# Side-chain swaps at the interface of a minibinder with L1c

The surface that the binder covers on L1c, a protein from Saccharomycetales, is built mostly from loops. It brings together a short stretch near the start of the chain, a tryptophan-bearing loop, and a strand that runs out into an acidic tail. The binder, a 64-residue miniprotein, lays two helices across this surface.

Target sequence: MKKQKIVRSLTVDVTSPTENGVFDPASYSKYLIDHIKVDGAVGNLGKAIEVTEDGSIVTVVATAKFSGKYLKYLTKKYLKKNQLRDWIRFISIRQNQYKLVFYQVTPEEADEDEDEE

Starting binder sequence: PSPIVRMLMNGLRYFRNEFEEAARKYRDRDRRKFRIAERKFLRYERLIKRQIREVEAAEAAANQ

Backbone model:
């Protein structure tokens, strides 16, 4: 395990929905800022959590407990609030690196996993 | 149209463009893939048109 202070940097690439005019990175970043709970309270990021956007890449830098699963949860809630949940997927590219993509119209090998239910 | 409705129309345009690309690739070369793409597109078209109607209704109610 790491010998240094643990700082997590999680990124969400929202380029595709943004370029297609269905997503606002600033609105998403504000939603994260307003809804991340620290010590059981929303709106209490202090120095533990920092949310930034650089064009269409939204980054969460955390020294407090903050998981990719929690980021996925908040992102899905944001997508639902904005009527996007049924046509935008939150996918993991690798550890701590995520992307928002449209569901595919073409029949590729990887269809939506949530349709299995 | 309102900003939300405009966003939904952008989504509809995206899926239509994706289907038109799939149709160019597969209509005459792979009928199975073409039909799957068509069914998926029609599903998204129905969904987004319903979302537009719901938002328009909510906006009309808010004006009362």
């Amino acid at each position: 395990m790491k010998k240094q202070k643990i700082v997590r940097s999680l990124t969400v690439d929202v380029t595709s929905p943004t370029e297609n005019g269905v997503f606002d990175p600033a609105s998403y970043s504000k939603y994260l800022i307003d809804h991340i709970k620290v010590d059981g309270a929303v709106g209490n990021l202090g120095k533990a959590i920092e949310v930034t956007e650089d064009g269409s890449i939204v980054t969460v830098v955390a020294t407090a407990k903050f998981s990719g699963k929690y980021l996925k949860y908040l992102t899905k809630k944001y997508l639902k609030k904005n009527q996007l949940r049924d046509w935008i997927r939150f996918i993991s590219i690798r550890q701590n690196q995520y992307k928002l993509v449209f569901y595919q119209v073409t029949p590729e090998e990887a269809d939506e996993d949530e349709d299995e239910e | 149209p309102s900003p939300i409705v405009r966003m939904l129309m952008n989504g509809l345009r995206y899926f239509r463009n994706e289907f038109e690309e799939a149709a160019r690739k597969y209509r005459d070369r792979d009928r199975r893939k073409f039909r799957i793409a068509e069914r998926k597109f029609l599903r998204y078209e129905r969904l987004i048109k319903r979302q537009i109607r719901e938002v328009e209704a909510a906006e009309a109610a808010a004006n009362q």

All structures are computed, as is every judgment that a swap strengthens, weakens or maintains binding; nothing is measured. Each variant is made from the best design so far, called the parent, and is compared with it.

## The contact faces of the two helices

The first variant combines Y14M and A37R. In the parent, Y14 on helix 1 lies against target N20 and F102, and A37 on helix 2 meets target V105. The variant's engagement with the target likely fades sharply. No reliable bound arrangement emerges, so new contacts cannot be read. Losing the aromatic ring or crowding V105 with a long, charged side chain could each be responsible.

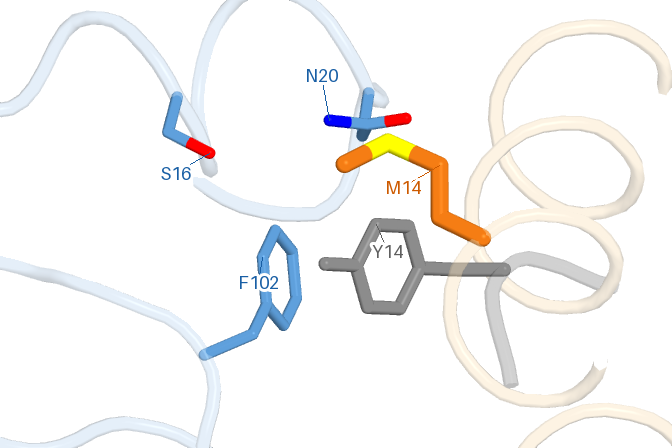
The Y14M swap near target S16, N20 and F102, with the old side chain in gray, the new one in orange and target residues in blue. Each close-up shows one of several predicted models, with close polar atoms joined by dashes; the text counts only contacts that most of the models share.

I4Q and M7R both fall near the start of helix 1, where I4 has no stable target contact and M7 rests on target V22. This variant is predicted to be a better binder than the parent, and both swaps are carried forward. Q4 grazes target Q83 and R7 keeps the V22 contact, while binder K40 loses its salt bridge to target D111. Polar side chains may suit this edge of the interface, with arginine's hydrocarbon stem standing in for methionine, but neither swap can be credited alone.

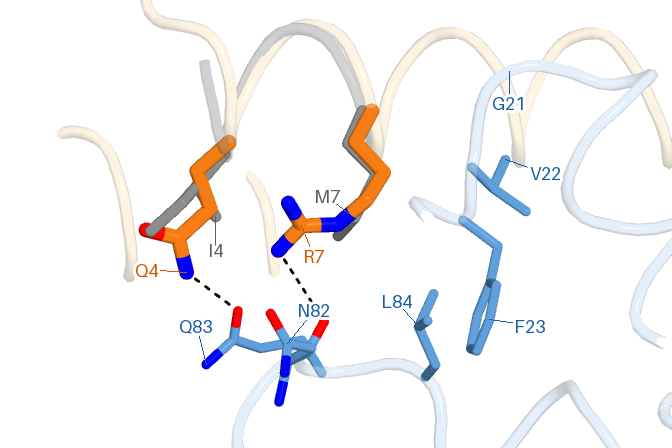
The M7R and I4Q swaps with target G21, V22, F23, N82, Q83 and L84.

L47K replaces a helix 2 leucine that lies against target D86. In this variant, the modelled bond with the target is weaker than in the parent. K47 only brushes D86 despite their opposite charges, which suggests that a flexible lysine does not reproduce the packing of leucine.

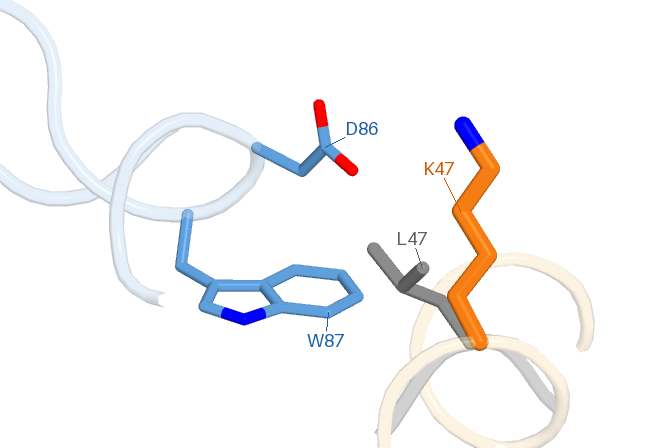
The L47K swap beside target D86 and W87.

## Around target F102, V105 and P107

F15R alters a helix 1 phenylalanine that contacts target W87, F102 and V105. Predicted engagement of the target wanes greatly, and the binder cannot be placed with confidence. These target side chains form a nonpolar patch, where a charged group would probably give up its surrounding water without finding a partner.

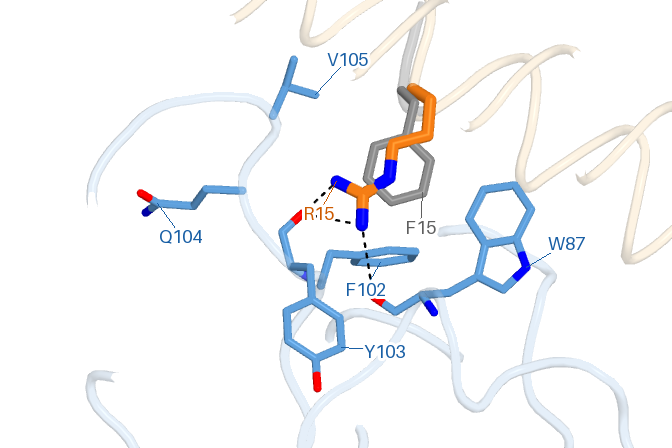
The F15R swap among target W87, F102, Y103, Q104 and V105.

One turn along the helix, E18A shortens a glutamate that leans on target V105. The variant's hold on the target likely falls steeply. A18 makes no lasting contact, and the binder sits differently on the target. The reach of the glutamate side chain may help set the binder's position, although one lost contact explains so large an effect only in part.

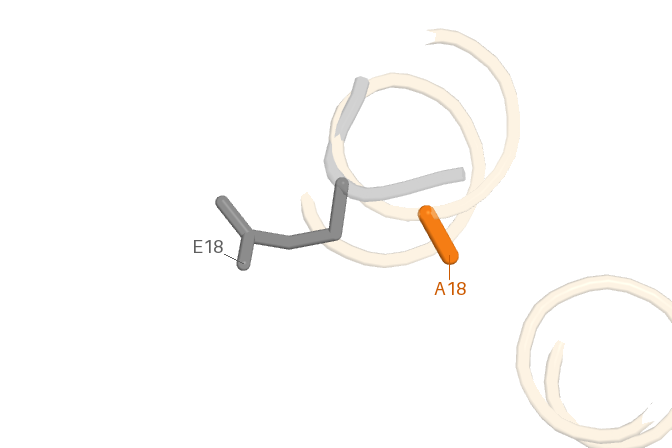
The E18A swap, with the old binder laid onto the new pose and no target residue close enough to be drawn.

I36W enlarges a helix 2 residue that touches target P107. The variant is computed to be about as good a binder as the parent, which is retained. W36 reaches target V105 as well as P107. The site appears to have room for a large ring, but the added contact brings no evident benefit.

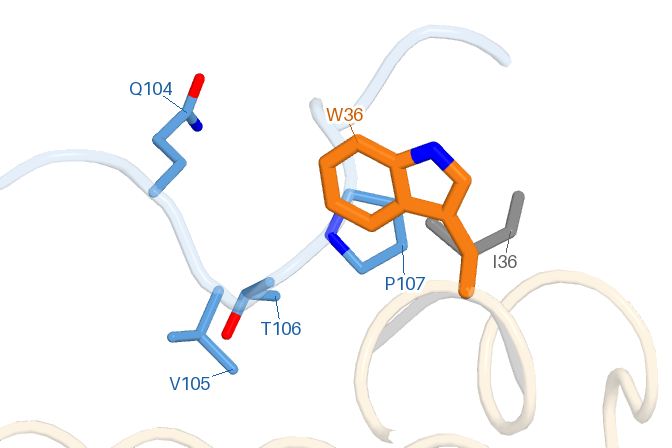
The I36W swap alongside target Q104, V105, T106 and P107.

F15V and Y26R change two aromatic residues of helix 1. F15 sits against target W87, F102 and V105, whereas Y26 has no regular partner on the target. The bond with the target is predicted to be far weaker than in the parent, and no dependable complex is obtained. Valine is nonpolar but probably too short to span the patch, and it is less favorable in a helix. A contribution from Y26R cannot be excluded.

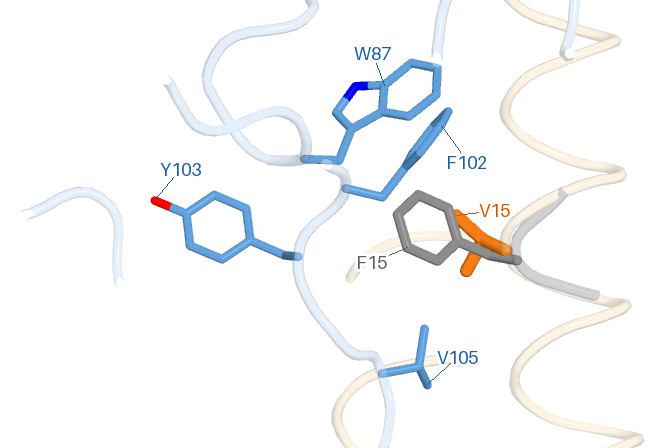
The F15V swap with target W87, F102, Y103 and V105.

Y14L is paired with V55Q. Y14 contacts target N20 and F102, and V55 on helix 2 just reaches target Q83. Computed engagement of the target drops markedly. Both new residues keep their predecessors' partners, but the surroundings shift: binder F15 leaves target F102 and binder Y44 leaves target Y103. Binder E18 gains a contact with target Q104, and E18 and Y44 form hydrogen bonds to the target backbone at V105 and D86, respectively. The tyrosine ring may support the neighboring aromatic packing, though its effect is not separated from that of V55Q.

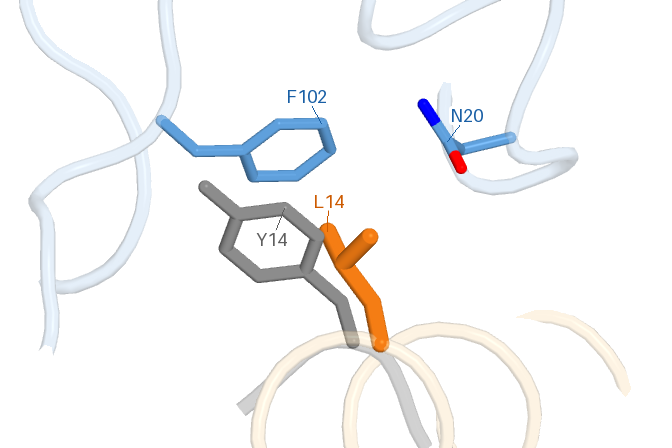
The Y14L swap next to target N20 and F102.

## The target's W87 loop and the interface rim

L8F places an aromatic ring on helix 1, where leucine meets target W87. The variant's engagement with the target likely intensifies, and it becomes the parent, now carrying I4Q, M7R and L8F. F8 touches target Q83 as well as W87. On helix 2, Y44 gains a hydrogen bond to the backbone of target D86, and Q51 settles against W87. The broader side chain plausibly fills the space beside this loop and helps seat both helices on it.

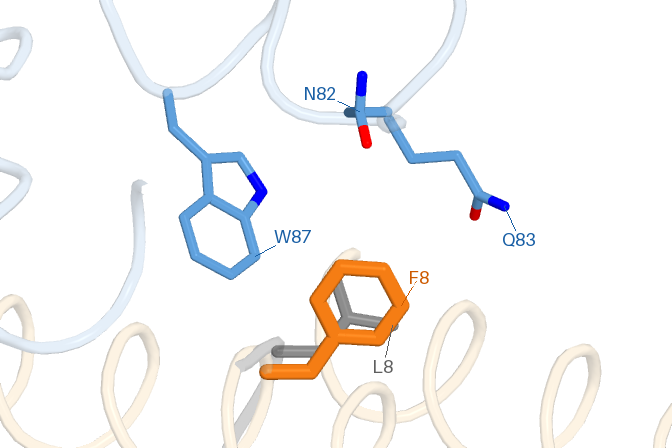
The L8F swap with target N82, Q83 and W87.

E21K reverses the charge of a helix 1 residue that has no persistent target contact. The variant is expected to bind about as well as the parent and is not adopted. K21 also finds no steady partner, and binder E18 loses its contact with target V105. Charge at position 21 seems to matter little, and the result hints that E18 contributes more than that single contact.

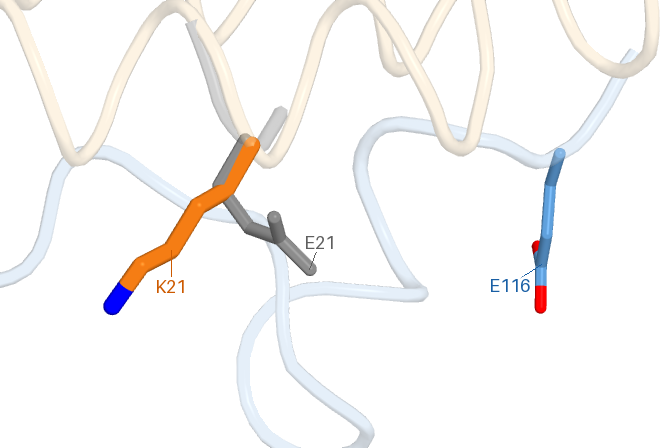
The E21K swap with target E116.

Q51H changes a helix 2 glutamine that lies against target W87 and hydrogen-bonds to both W87 and the backbone of target Q83. The modelled association with the target is much weaker than in the parent. H51 rests on Q83 but makes neither hydrogen bond, and binder Y44 loses its bond to target D86, although binder F15 gains contact with target V105. A rigid imidazole ring probably cannot place its donor and acceptor where the glutamine amide does.

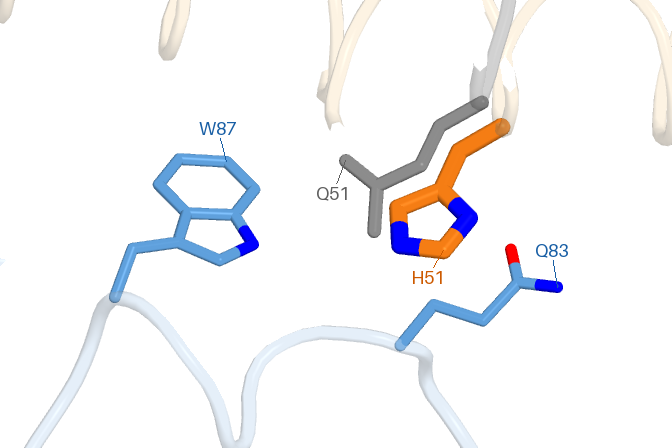
The Q51H swap beside target Q83 and W87.

F8L and I36R act on opposite ends of the interface, where F8 contacts target Q83 and W87 and I36 contacts target P107. Predicted engagement of the target wanes. L8 keeps only W87, and R36 has no stable contact. The bond from binder Y44 to target D86 and the packing of binder Q51 on W87 both disappear. Undoing L8F could account for the decline, so the cost of R36 is uncertain.

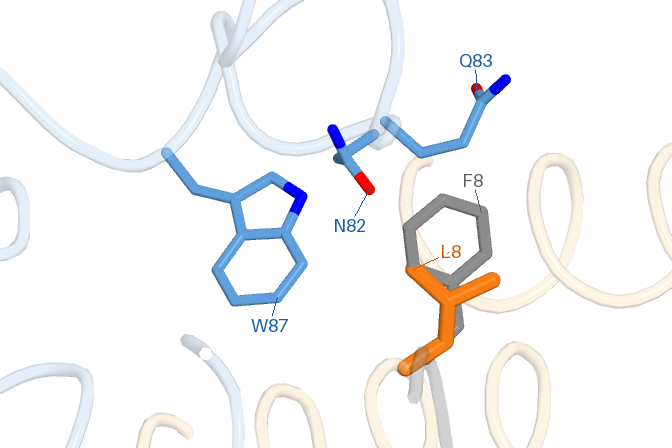
The F8L swap, made together with I36R, near target N82, Q83 and W87.

## The aromatic center and the target's tail

F15T and I36V shrink two side chains. In this parent, F15 lies on target W87 and F102, and I36 on target P107. The variant's engagement with the target likely diminishes greatly, and its bound position is unresolved. Small, polar threonine is the likelier cause, since every variant lacking F15 behaves this way, but the share of I36V is unknown.

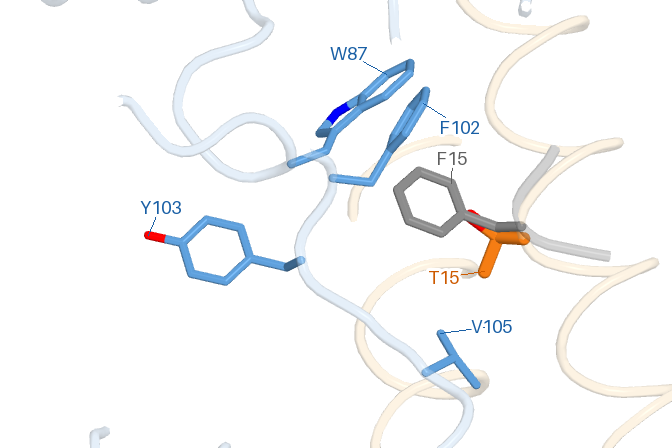
The F15T swap among target W87, F102, Y103 and V105.

K33F and Y44W are both on helix 2. K33 touches target P107, while Y44 rests on target D86 and hydrogen-bonds to its backbone. The variant is predicted to be a far worse binder than the parent. F33 contacts target T106, P107 and A110, and W44 keeps the backbone bond while moving its packing to target Y103 and V105. These contacts do not explain the loss or show which swap causes it.

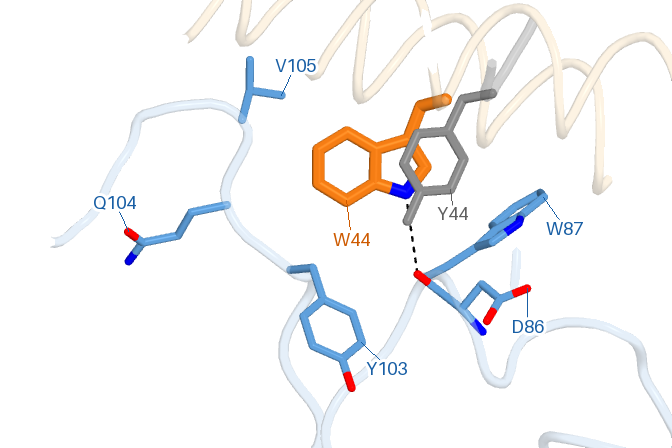
The Y44W swap with target D86, W87, Y103, Q104 and V105.

F8L is next combined with R29K. F8 meets target Q83 and W87, and R29, in the loop between the binder's helices, forms a salt bridge with target E117. The computed bond with the target is weaker than in the parent. K29 does not hold the bridge, and L8 again loses Q83, along with the Y44 and Q51 contacts that the binder gained with F8. The repeated pattern points to position 8, leaving the value of the salt bridge open.

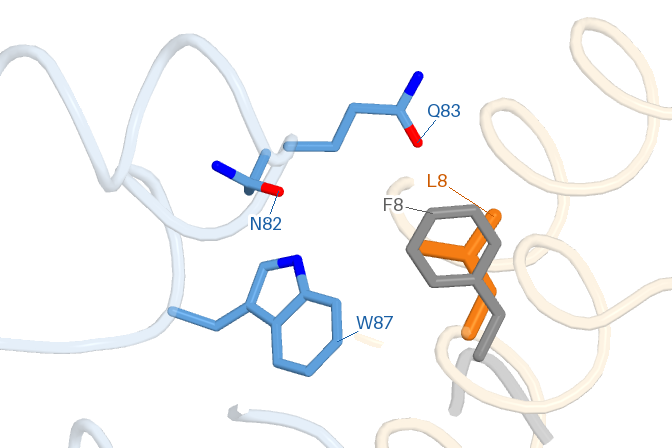
The F8L swap, made together with R29K, near target N82, Q83 and W87.

Y14A and I36V trim the tyrosine that covers target N20 and F102 and the isoleucine on target P107. Modelled engagement of the target declines steeply. Both smaller residues keep those partners, and binder E18 adds a contact with target Q104 and hydrogen bonds to the backbone of target V105 and T106. The contacts alone therefore give no explanation. Alanine presumably buries much less surface than tyrosine, in line with the other variants that lose this ring.

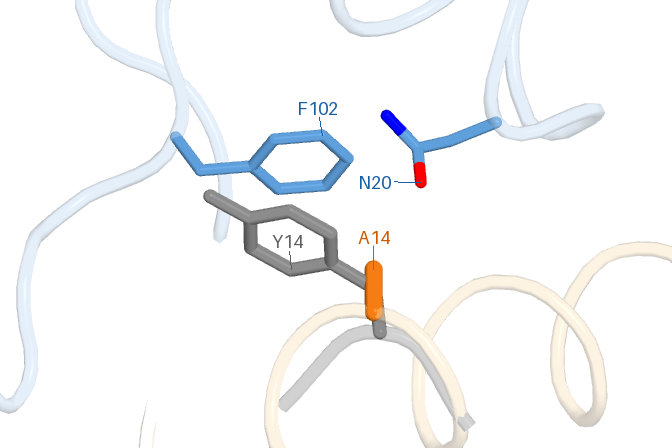
The Y14A swap next to target N20 and F102.

## The middle of binder helix 2

L47K is now made in the parent containing F8, where L47 still lies against target D86. The variant's engagement with the target likely fades. Here K47 does form a salt bridge with D86, and binder K40 and Q51 gain hydrogen bonds to the target Q104 backbone and target Q83, respectively. However, Q51 loses both its hydrogen bond and its packing with target W87, and binder E18 leaves target V105. With or without a salt bridge, lysine seems to seat the helix less well than leucine.

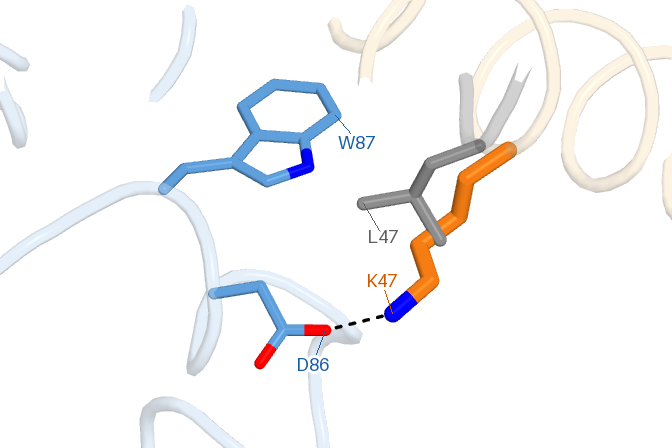
The L47K swap with target D86 and W87.

K40I replaces a lysine that rests on target V105 and hydrogen-bonds to the backbone of target T106. The variant is predicted to be about as good a binder as the parent, which stays in place. I40 keeps the V105 contact without the hydrogen bond, and binder K33 parts from target P107. Nonpolar contact with V105, which either side chain can supply, may be enough here.

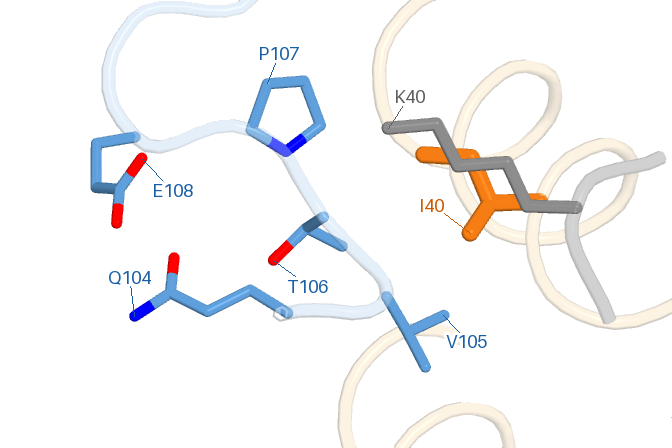
The K40I swap alongside target Q104, V105, T106, P107 and E108.

## The interface as a whole

The best design carries I4Q, M7R and L8F. It is predicted to bind far better than the starting design, and its interface is modelled with confidence.

Final binder sequence: PSPQVRRFMNGLRYFRNEFEEAARKYRDRDRRKFRIAERKFLRYERLIKRQIREVEAAEAAANQ

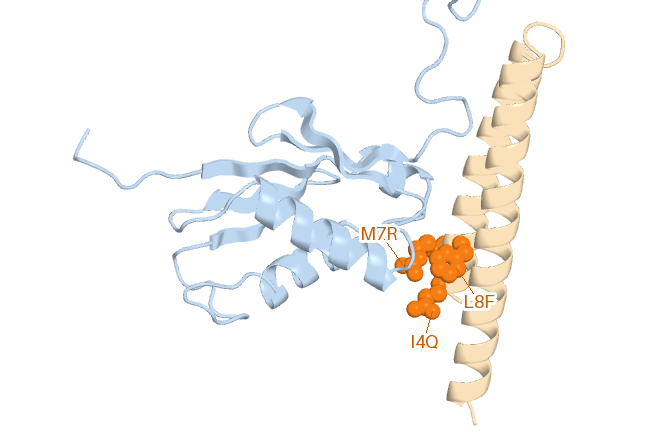
The whole final complex, with the target in pale blue, the binder in pale orange and the side chains that differ from the start as orange spheres.

The predictions favor a binder with an aromatic center: F8 against target Q83 and W87, F15 across target W87 and F102, and probably Y14 over target N20 and F102, although Y14 is only changed alongside other residues. Around this center they favor glutamine at binder position 51 for hydrogen bonds to the target's W87 loop, leucine at 47 against target D86, and glutamate over alanine at 18. Binder Q4 and R7 are favored as a pair at the edge, while positions 21, 36 and 40 tolerate lysine, tryptophan and isoleucine, respectively.

The swaps to avoid, by these predictions, put small or charged side chains at binder position 15, remove the ring at 8 or 14, introduce histidine at 51 or lysine at 47, or combine K33F with Y44W. New salt bridges and hydrogen bonds do not appear to make up for disturbed packing around target W87 and F102.